Client: Which surface of this flavoprotein does the nanobody cover? Here are the sequences.

Target: MHQYEAESTKRWSGIVTAFDGFVLLSPQYNWGYPAVLKNALDTLYAEWRGKPVSMVTYGGHGGFQAALALGLVVRGLHMRPLATNPQITISEQATDERGQLIDADALLEPYRPSFLALGKEFLSSGKD

Starting nanobody: EVQLVESGGGLVQAGGSLRLSCVASGIIFSSSTFAWYRQPPGNERDWVATINQYGTTEADSVKGRFTVSRDNAKNTLYLQMNSLEPEDTATYYCWDQRRLIWGQGTLVTVSS

Here is the predicted structure of the unmutated complex.
């Protein structure tokens, strides 16, 4: 048991160490973000420090409470939150009876300026 | 009904300065993320700078020359543009990320 936890943590550490920046893509559940995302962030510490991060949240009101909560966590991990953190509103009319998006391209098109800005913020952060 | 209105554009010589304003009406300004974009003639809109409640960031092409700021009491977003170059010629737009709203744009022309 202890061996398995240590090995999964070592693999996760290796993955996080290999990247210079992150996008945290998260739904909003109960004004927060999923517990599994919190666990993934909490398992490591030093590996996050100084790395740029953006929170991309979604929900009925863009997932803005989840974005606020994640904002505290990433700052506590000493990451560098970027200025652009898209908050995608998914209305009931945007999904079918199975909860799947009816037209993902149409939903996301208005957010294109935000994602273009985010891409450039990441590129700029790599030069720092 | 939310509106964004840019002003302050005009003709300026290379090396000069301009300050653009974007007045927001009908919104609660303080919690929103705003950005400036520009559209050079014949090109797509390109990101210039973003501001949120924690800070700002600028595109590499304007870093050190342009500064974005806001005055929450006046519901106004600013873009201070210094050391202007002909390549900065564009229509400048402000953008409300939360509401997905563009302003009408203000033209900046930088002559050589």
């Amino acid at each position: 048991m202890h061996q398995y936890e240590a090995e999964s943590t070592k693999r996760w550490s290796g993955i996080v160490t290999a990247f210079d920046g992150f996008v945290l893509l998260s739904p909003q559940y109960n004004w927060g973000y999923p517990a599994v995302l919190k666990n993934a962030l909490d398992t490591l510490y030093a590996e996050w420090r100084g790395k740029p991060v953006s929170m991309v949240t979604y929900g009925g009101h863009g997932g803005f409470q989840a974005a606020l909560a994640l904002g505290l966590v990433v700052r506590g991990l000493h990451m560098r939150p970027l200025a652009t953190n898209p908050q995608i509103t998914i209305s009931e009319q945007a999904t079918d009876e199975r909860g799947q998006l009816i037209d993902a391209d149409a939903l996301l098109e208005p957010y294109r300026p935000s994602f273009l800005a985010l891409g450039k913020e990441f590129l700029s952060s790599g030069k720092d | 009904e939310v509106q964004l209105v840019e002003s302050g554009g005009g003709l300026v010589q290379a090396g000069g300065s301009l300050r653009l304003s974007c007045v927001a009406s009908g919104i609660i300004f303080s919690s929103s993320t705003f950005a400036w974009y520009r559209q050079p003639p014949g090109n797509e809109r390109d990101w210039v700078a973003t501001i949120n409640q924690y800070g700002t960031t600028e595109a590499d092409s304007v870093k050190g020359r342009f500064t974005v700021s806001r005055d929450n009491a006046k519901n106004t977003l600013y873009l201070q543009m210094n050391s202007l170059e002909p390549e900065d010629t564009a229509t400048y737009y402000c953008w409300d990320q939360r509401r997905l709203i563009w302003g009408q744009g203000t033209l900046v022309t930088v002559s050589s």

Consultant: It covers a patch of helices and an adjoining loop, using both its CDRs and its framework. Numbering runs sequentially along each chain, with no antibody scheme. All structures and binding effects here are a model's predictions, not measurements.

Client: I'm planning to introduce Y54Q in the first round. What happens to binding?

Consultant: Predicted binding decreases. The binder's Tyr54, in CDR2, rests against the target's Arg75, and the variant has no reliable placement. An aromatic ring probably offers arginine a broad surface that glutamine cannot match.

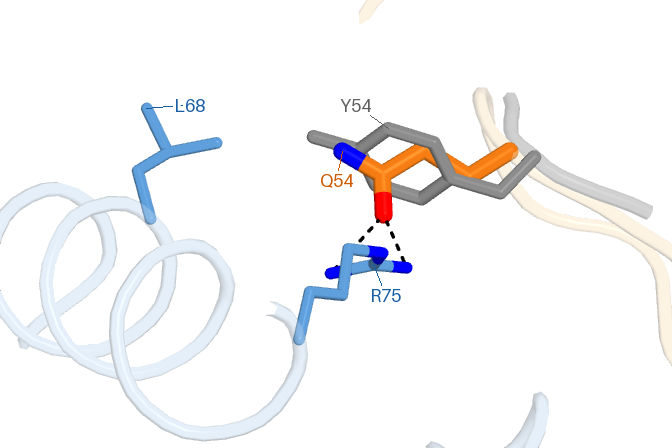
Y54Q beside target Leu68 and Arg75, with the old side chain gray, the new one orange and target residues blue. Only one of the repeated predictions is pictured each time, with dashes for its possible hydrogen bonds; only those that persist from model to model count as bonds in the text.

Client: Can L100M be regarded as beneficial?

Consultant: No, it is predicted to be strongly detrimental. Leu100 in CDR3 sits against the target's Pro110 and Tyr111; with methionine, the docking becomes uncertain. Both are hydrophobic, so this spot may prefer a branched side chain to a long, flexible one.

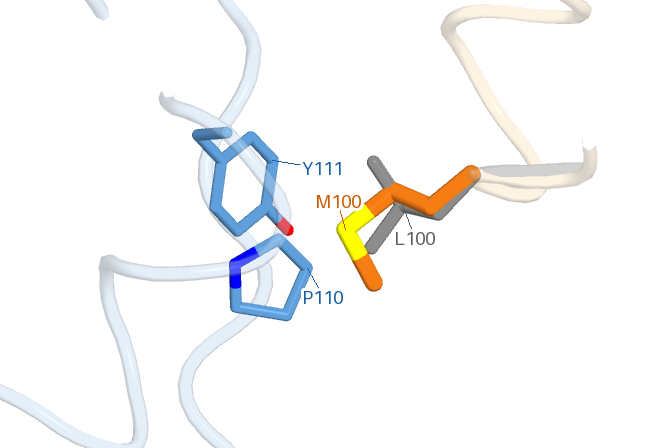
L100M overlaid on the parent's pose, with target Pro110 and Tyr111.

Client: For N52F, which way does binding move?

Consultant: Sharply downward, in the model. Asn52 in CDR2 hydrogen-bonds to the backbone of the target's Ala83. The variant finds no convincing fit, plausibly because phenylalanine is bulkier and cannot make that bond.

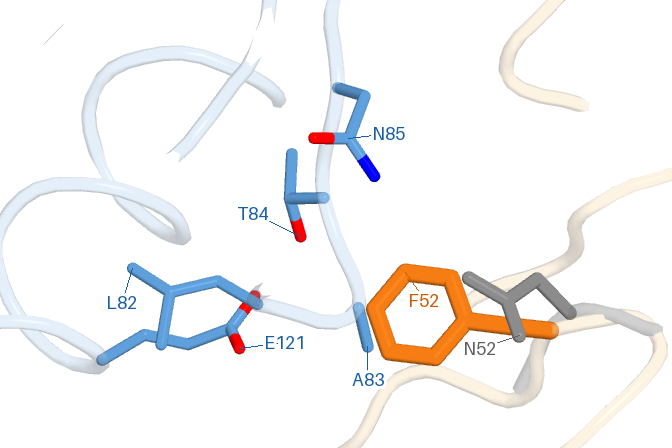
N52F overlaid on the parent's pose, with target Leu82 through Asn85 and Glu121.

Client: What happens if I introduce Q97E?

Consultant: Predicted binding stays put, so the parent sequence stands. Gln97 in CDR3 hydrogen-bonds to the backbone of the target's Asn85, whereas glutamate bonds to the target's Ser114. One polar contact seems to compensate for the other.

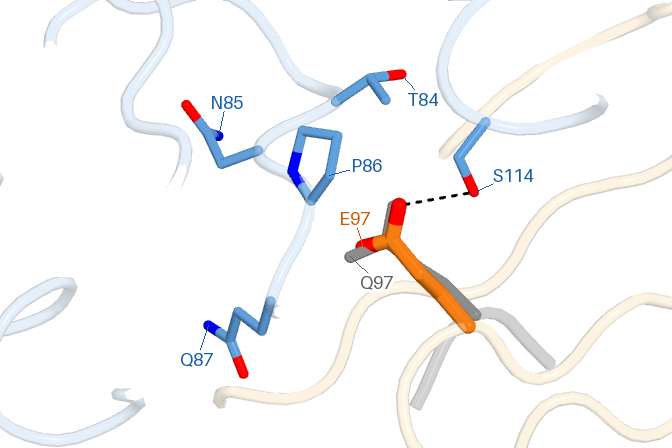
Q97E with target Thr84 through Gln87 and Ser114.

Client: Is T33Q/N52D/Y54F beneficial?

Consultant: No, it is computed to be far worse. In the parent, Thr33 of CDR1 grazes the target's Ala83, Asn52 bonds to that residue's backbone, and Tyr54 meets the target's Arg75. The variant has no dependable pose. Aspartate loses asparagine's hydrogen-bond donor and phenylalanine loses tyrosine's hydroxyl, but no single change can be blamed.

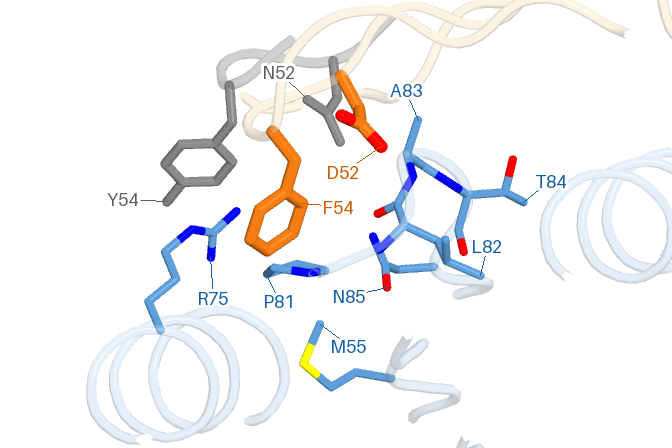
Y54F and N52D overlaid on the parent's pose, with target Met55, Arg75 and Pro81 through Asn85.

Client: Which direction does T50Q take binding?

Consultant: Steeply downward, by prediction. Thr50 in CDR2 nestles against the target's Ala83 and hydrogen-bonds to its Thr84. With glutamine the placement is unresolved, suggesting that a longer polar side chain cannot serve at such close range.

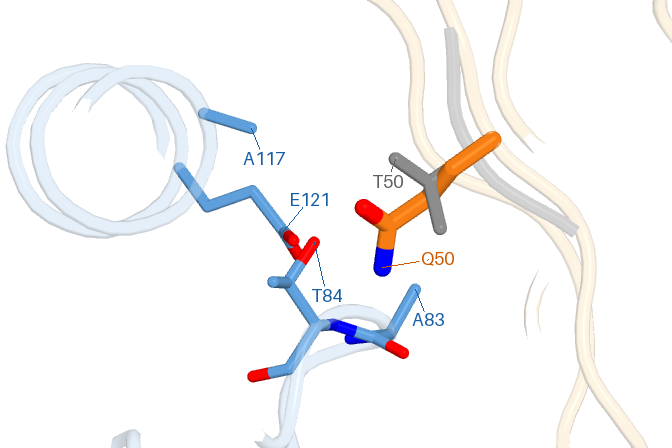
T50Q overlaid on the parent's pose, with target Ala83, Thr84, Ala117 and Glu121.

Client: Suppose I introduce N52W. What happens?

Consultant: Expected binding falls a long way, and no trustworthy pose emerges. Tryptophan can donate a hydrogen bond, but it is probably too large to reproduce Asn52's bond to the target's Ala83 backbone.

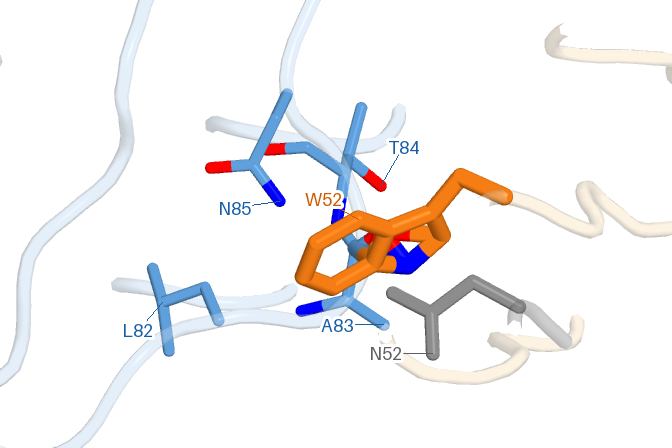
N52W with target Leu82, Ala83, Thr84 and Asn85.

Client: Can T57A be considered helpful?

Consultant: Yes, it is predicted to be beneficial, and this becomes the parent sequence. Threonine and alanine at this CDR2 position both lie against the target's Glu121. The hydroxyl appears dispensable, though the contacts do not explain the gain.

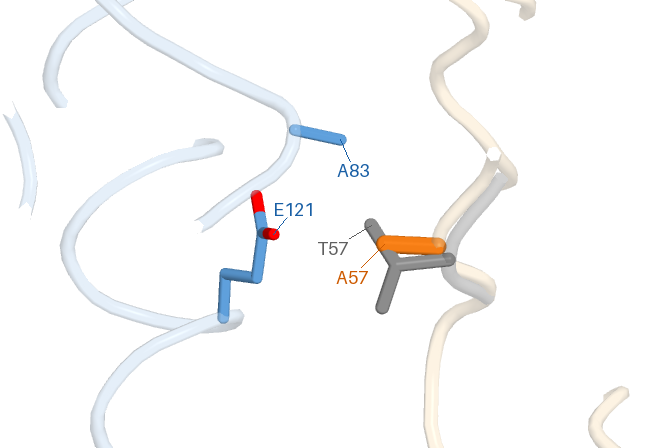
T57A with target Ala83 and Glu121.

Client: For S31Y/T33V/L100V, which way does binding go?

Consultant: Upward: modelled binding improves, and all three changes join the parent sequence. Ser31 in CDR1 has no lasting contact, whereas tyrosine reaches the target's Phe64 and Leu68, a hydrophobic pair well suited to a ring. Position 33 shifts its light touch from the target's Ala83 to Gln87. Val100, branched like leucine, keeps the target's Pro110 and Tyr111.

CDR2 gains too: Asn52 bonds to the target's Asn85, Gln53 meets its Leu68, and Tyr54 bonds to the Leu68 backbone. Framework Asp60 stops packing against the target's Ser124. The credit belongs to the changes as a set.

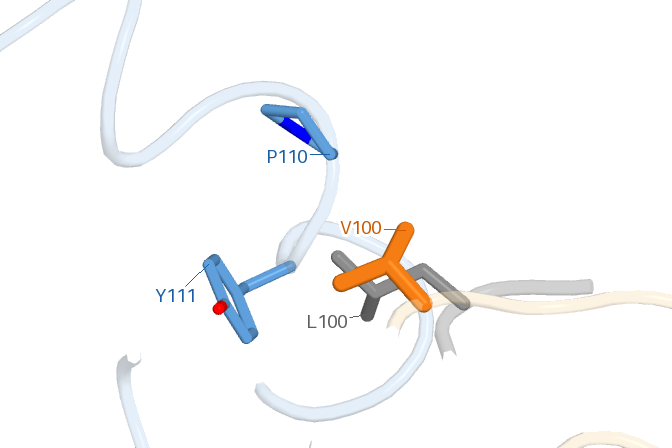
L100V with target Pro110 and Tyr111.

Client: I'm planning R98V for this round. What happens to binding?

Consultant: It is predicted to decrease. Arg98 in CDR3 stretches across the target's His61, Gly62, Phe64 and Gln87, with a backbone hydrogen bond to Thr89. Valine only brushes Gln87 and Thr89, and the binder's Tyr54 loses its packing against the target's Leu68. Arginine's reach seems to matter.

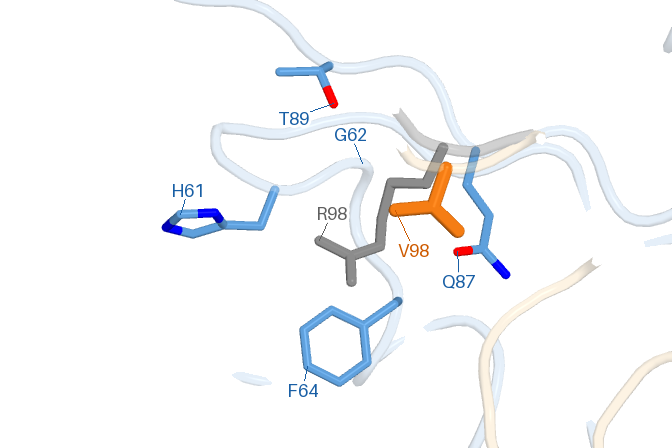
R98V with target His61, Gly62, Phe64, Gln87 and Thr89.

Client: Is T56G beneficial for engaging the target?

Consultant: No, it is computed to be inconsequential and is not kept. Either residue at this CDR2 position only skims the target's Ala83, so the side chain probably contributes little. The binder's Asp60 regains packing against the target's Ser124, and its Arg98 bonds to the target's His61 backbone, without net benefit.

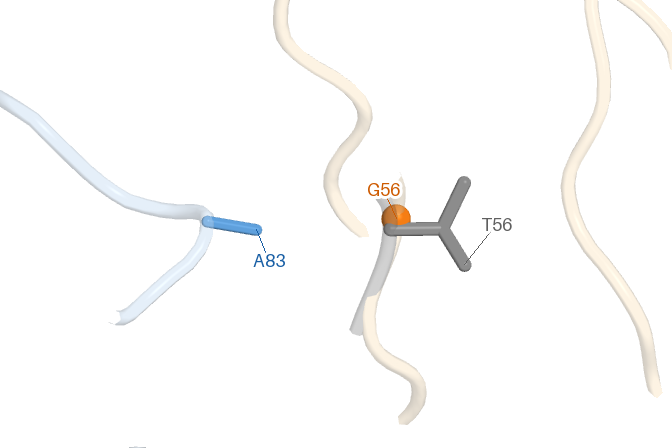
T56G with target Ala83.

Client: On the current parent, which way does N52W move binding?

Consultant: Far downward again, in the prediction, with no settled pose. Asn52 now fits against the target's Ala83 and hydrogen-bonds to both its backbone and Asn85. A small amide can serve both partners, which a large ring presumably cannot.

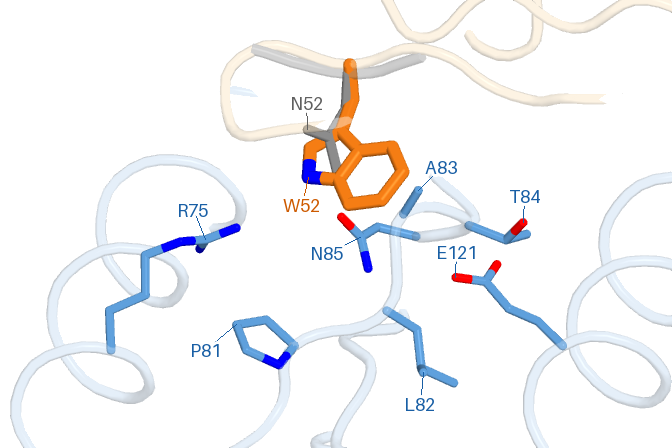
N52W overlaid on the parent's pose, with target Arg75, Pro81 through Asn85 and Glu121.

Client: What happens with Q53F?

Consultant: Predicted binding increases, and Phe53 enters the parent sequence. Both residues at this CDR2 position contact the target's Leu68, but a nonpolar ring is likely the better partner for leucine. Meanwhile, the binder's Arg98 gains a backbone hydrogen bond to the target's Tyr111 and lets go of His61 and Gly62.

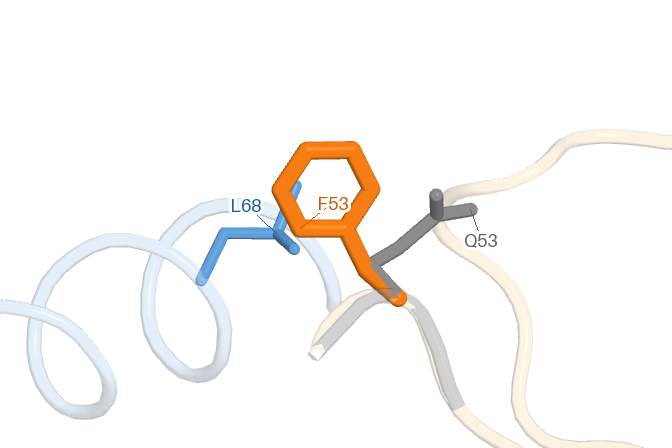
Q53F with target Leu68.

Client: Can Y31D/V33T/Y54V be regarded as beneficial?

Consultant: No, it is expected to be highly detrimental. The parent's Tyr54 lies along the target's Leu68, Gly71, Leu72 and Arg75 and bonds to the Leu68 backbone; valine retains only Arg75. Asp31 keeps the target's Phe64 but loses Leu68, Thr33 just grazes Gln87, and the binder's Asn52 loses its bond to Asn85. Uncovering the hydrophobic helix face is a likely cause, though the changes cannot be separated.

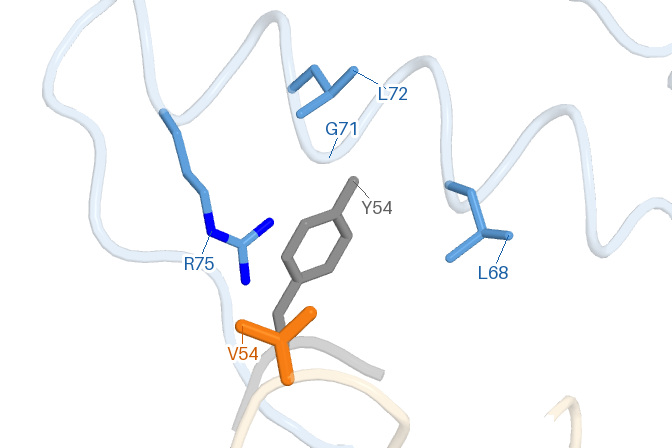
Y54V with target Leu68, Gly71, Leu72 and Arg75.

Client: For V33F/Y54P/G55A, what is the direction?

Consultant: Downward: modelled binding deteriorates. Phe33 turns light touches into packing against the target's Asn85 and Gln87, Ala55 in CDR2 does likewise with Ala83, and the binder's Gln97 reaches the target's Tyr111. But Pro54 gives up tyrosine's helix contacts except for a faint one with Arg75, and the binder's Tyr31 and Phe53 both leave Leu68. The losses along that helix appear to outweigh the gains.

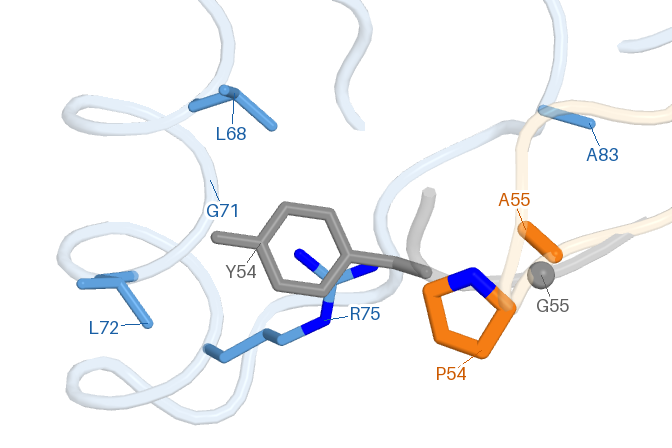
Y54P and G55A with target Leu68, Gly71, Leu72, Arg75 and Ala83.

Client: If I introduce Y54N, what happens?

Consultant: Predicted binding drops sharply. Asparagine keeps the target's Arg75 but loses Leu68, Gly71, Leu72 and the backbone bond. The binder's Trp95 also trades packing against the target's Pro113 and Ser114 for a hydrogen bond to Ser114. As a lone change, this points to tyrosine's size and reach being important.

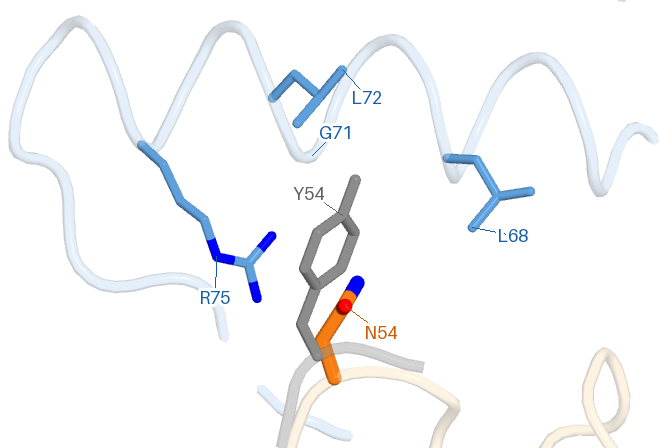
Y54N with target Leu68, Gly71, Leu72 and Arg75.

Client: Which design comes out best overall?

Consultant: The one carrying S31Y/T33V/Q53F/T57A/L100V. It is predicted to bind far better than the start, with a confidently modelled interface.

Final nanobody: EVQLVESGGGLVQAGGSLRLSCVASGIIFSYSVFAWYRQPPGNERDWVATINFYGTAEADSVKGRFTVSRDNAKNTLYLQMNSLEPEDTATYYCWDQRRVIWGQGTLVTVSS

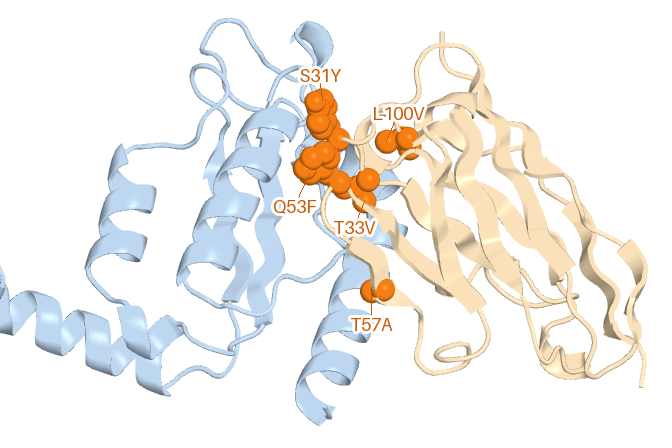
The final complex, with the target pale blue, the binder pale orange and the side chains that differ from the start as orange spheres.

Client: So what does this target want from a binder?

Consultant: The predictions favor aromatic cover for the target's helix from Phe64 to Arg75, supplied by the binder's Tyr31, Phe53 and especially Tyr54. The target's loop from Ala83 to Asn85 favors short hydrogen-bonding partners, the binder's Thr50 and Asn52. In CDR3, long Arg98 spans the target's Phe64 and Gln87, while branched, hydrophobic Val100 meets Pro110 and Tyr111. Small Ala57 suits the target's Glu121.

The binder's Tyr37, Trp95 and Trp102 gather around the target's Pro113, and its Trp47 and Asp46 meet Lys120, the latter through a salt bridge. No round varies these, so their importance is inferred from contacts alone.

The predictions disfavor bulkier residues at binder positions 50 and 52, smaller ones at 54 and 98, and methionine at 100. Positions 56 and 97 look more tolerant, though each rests on a single substitution.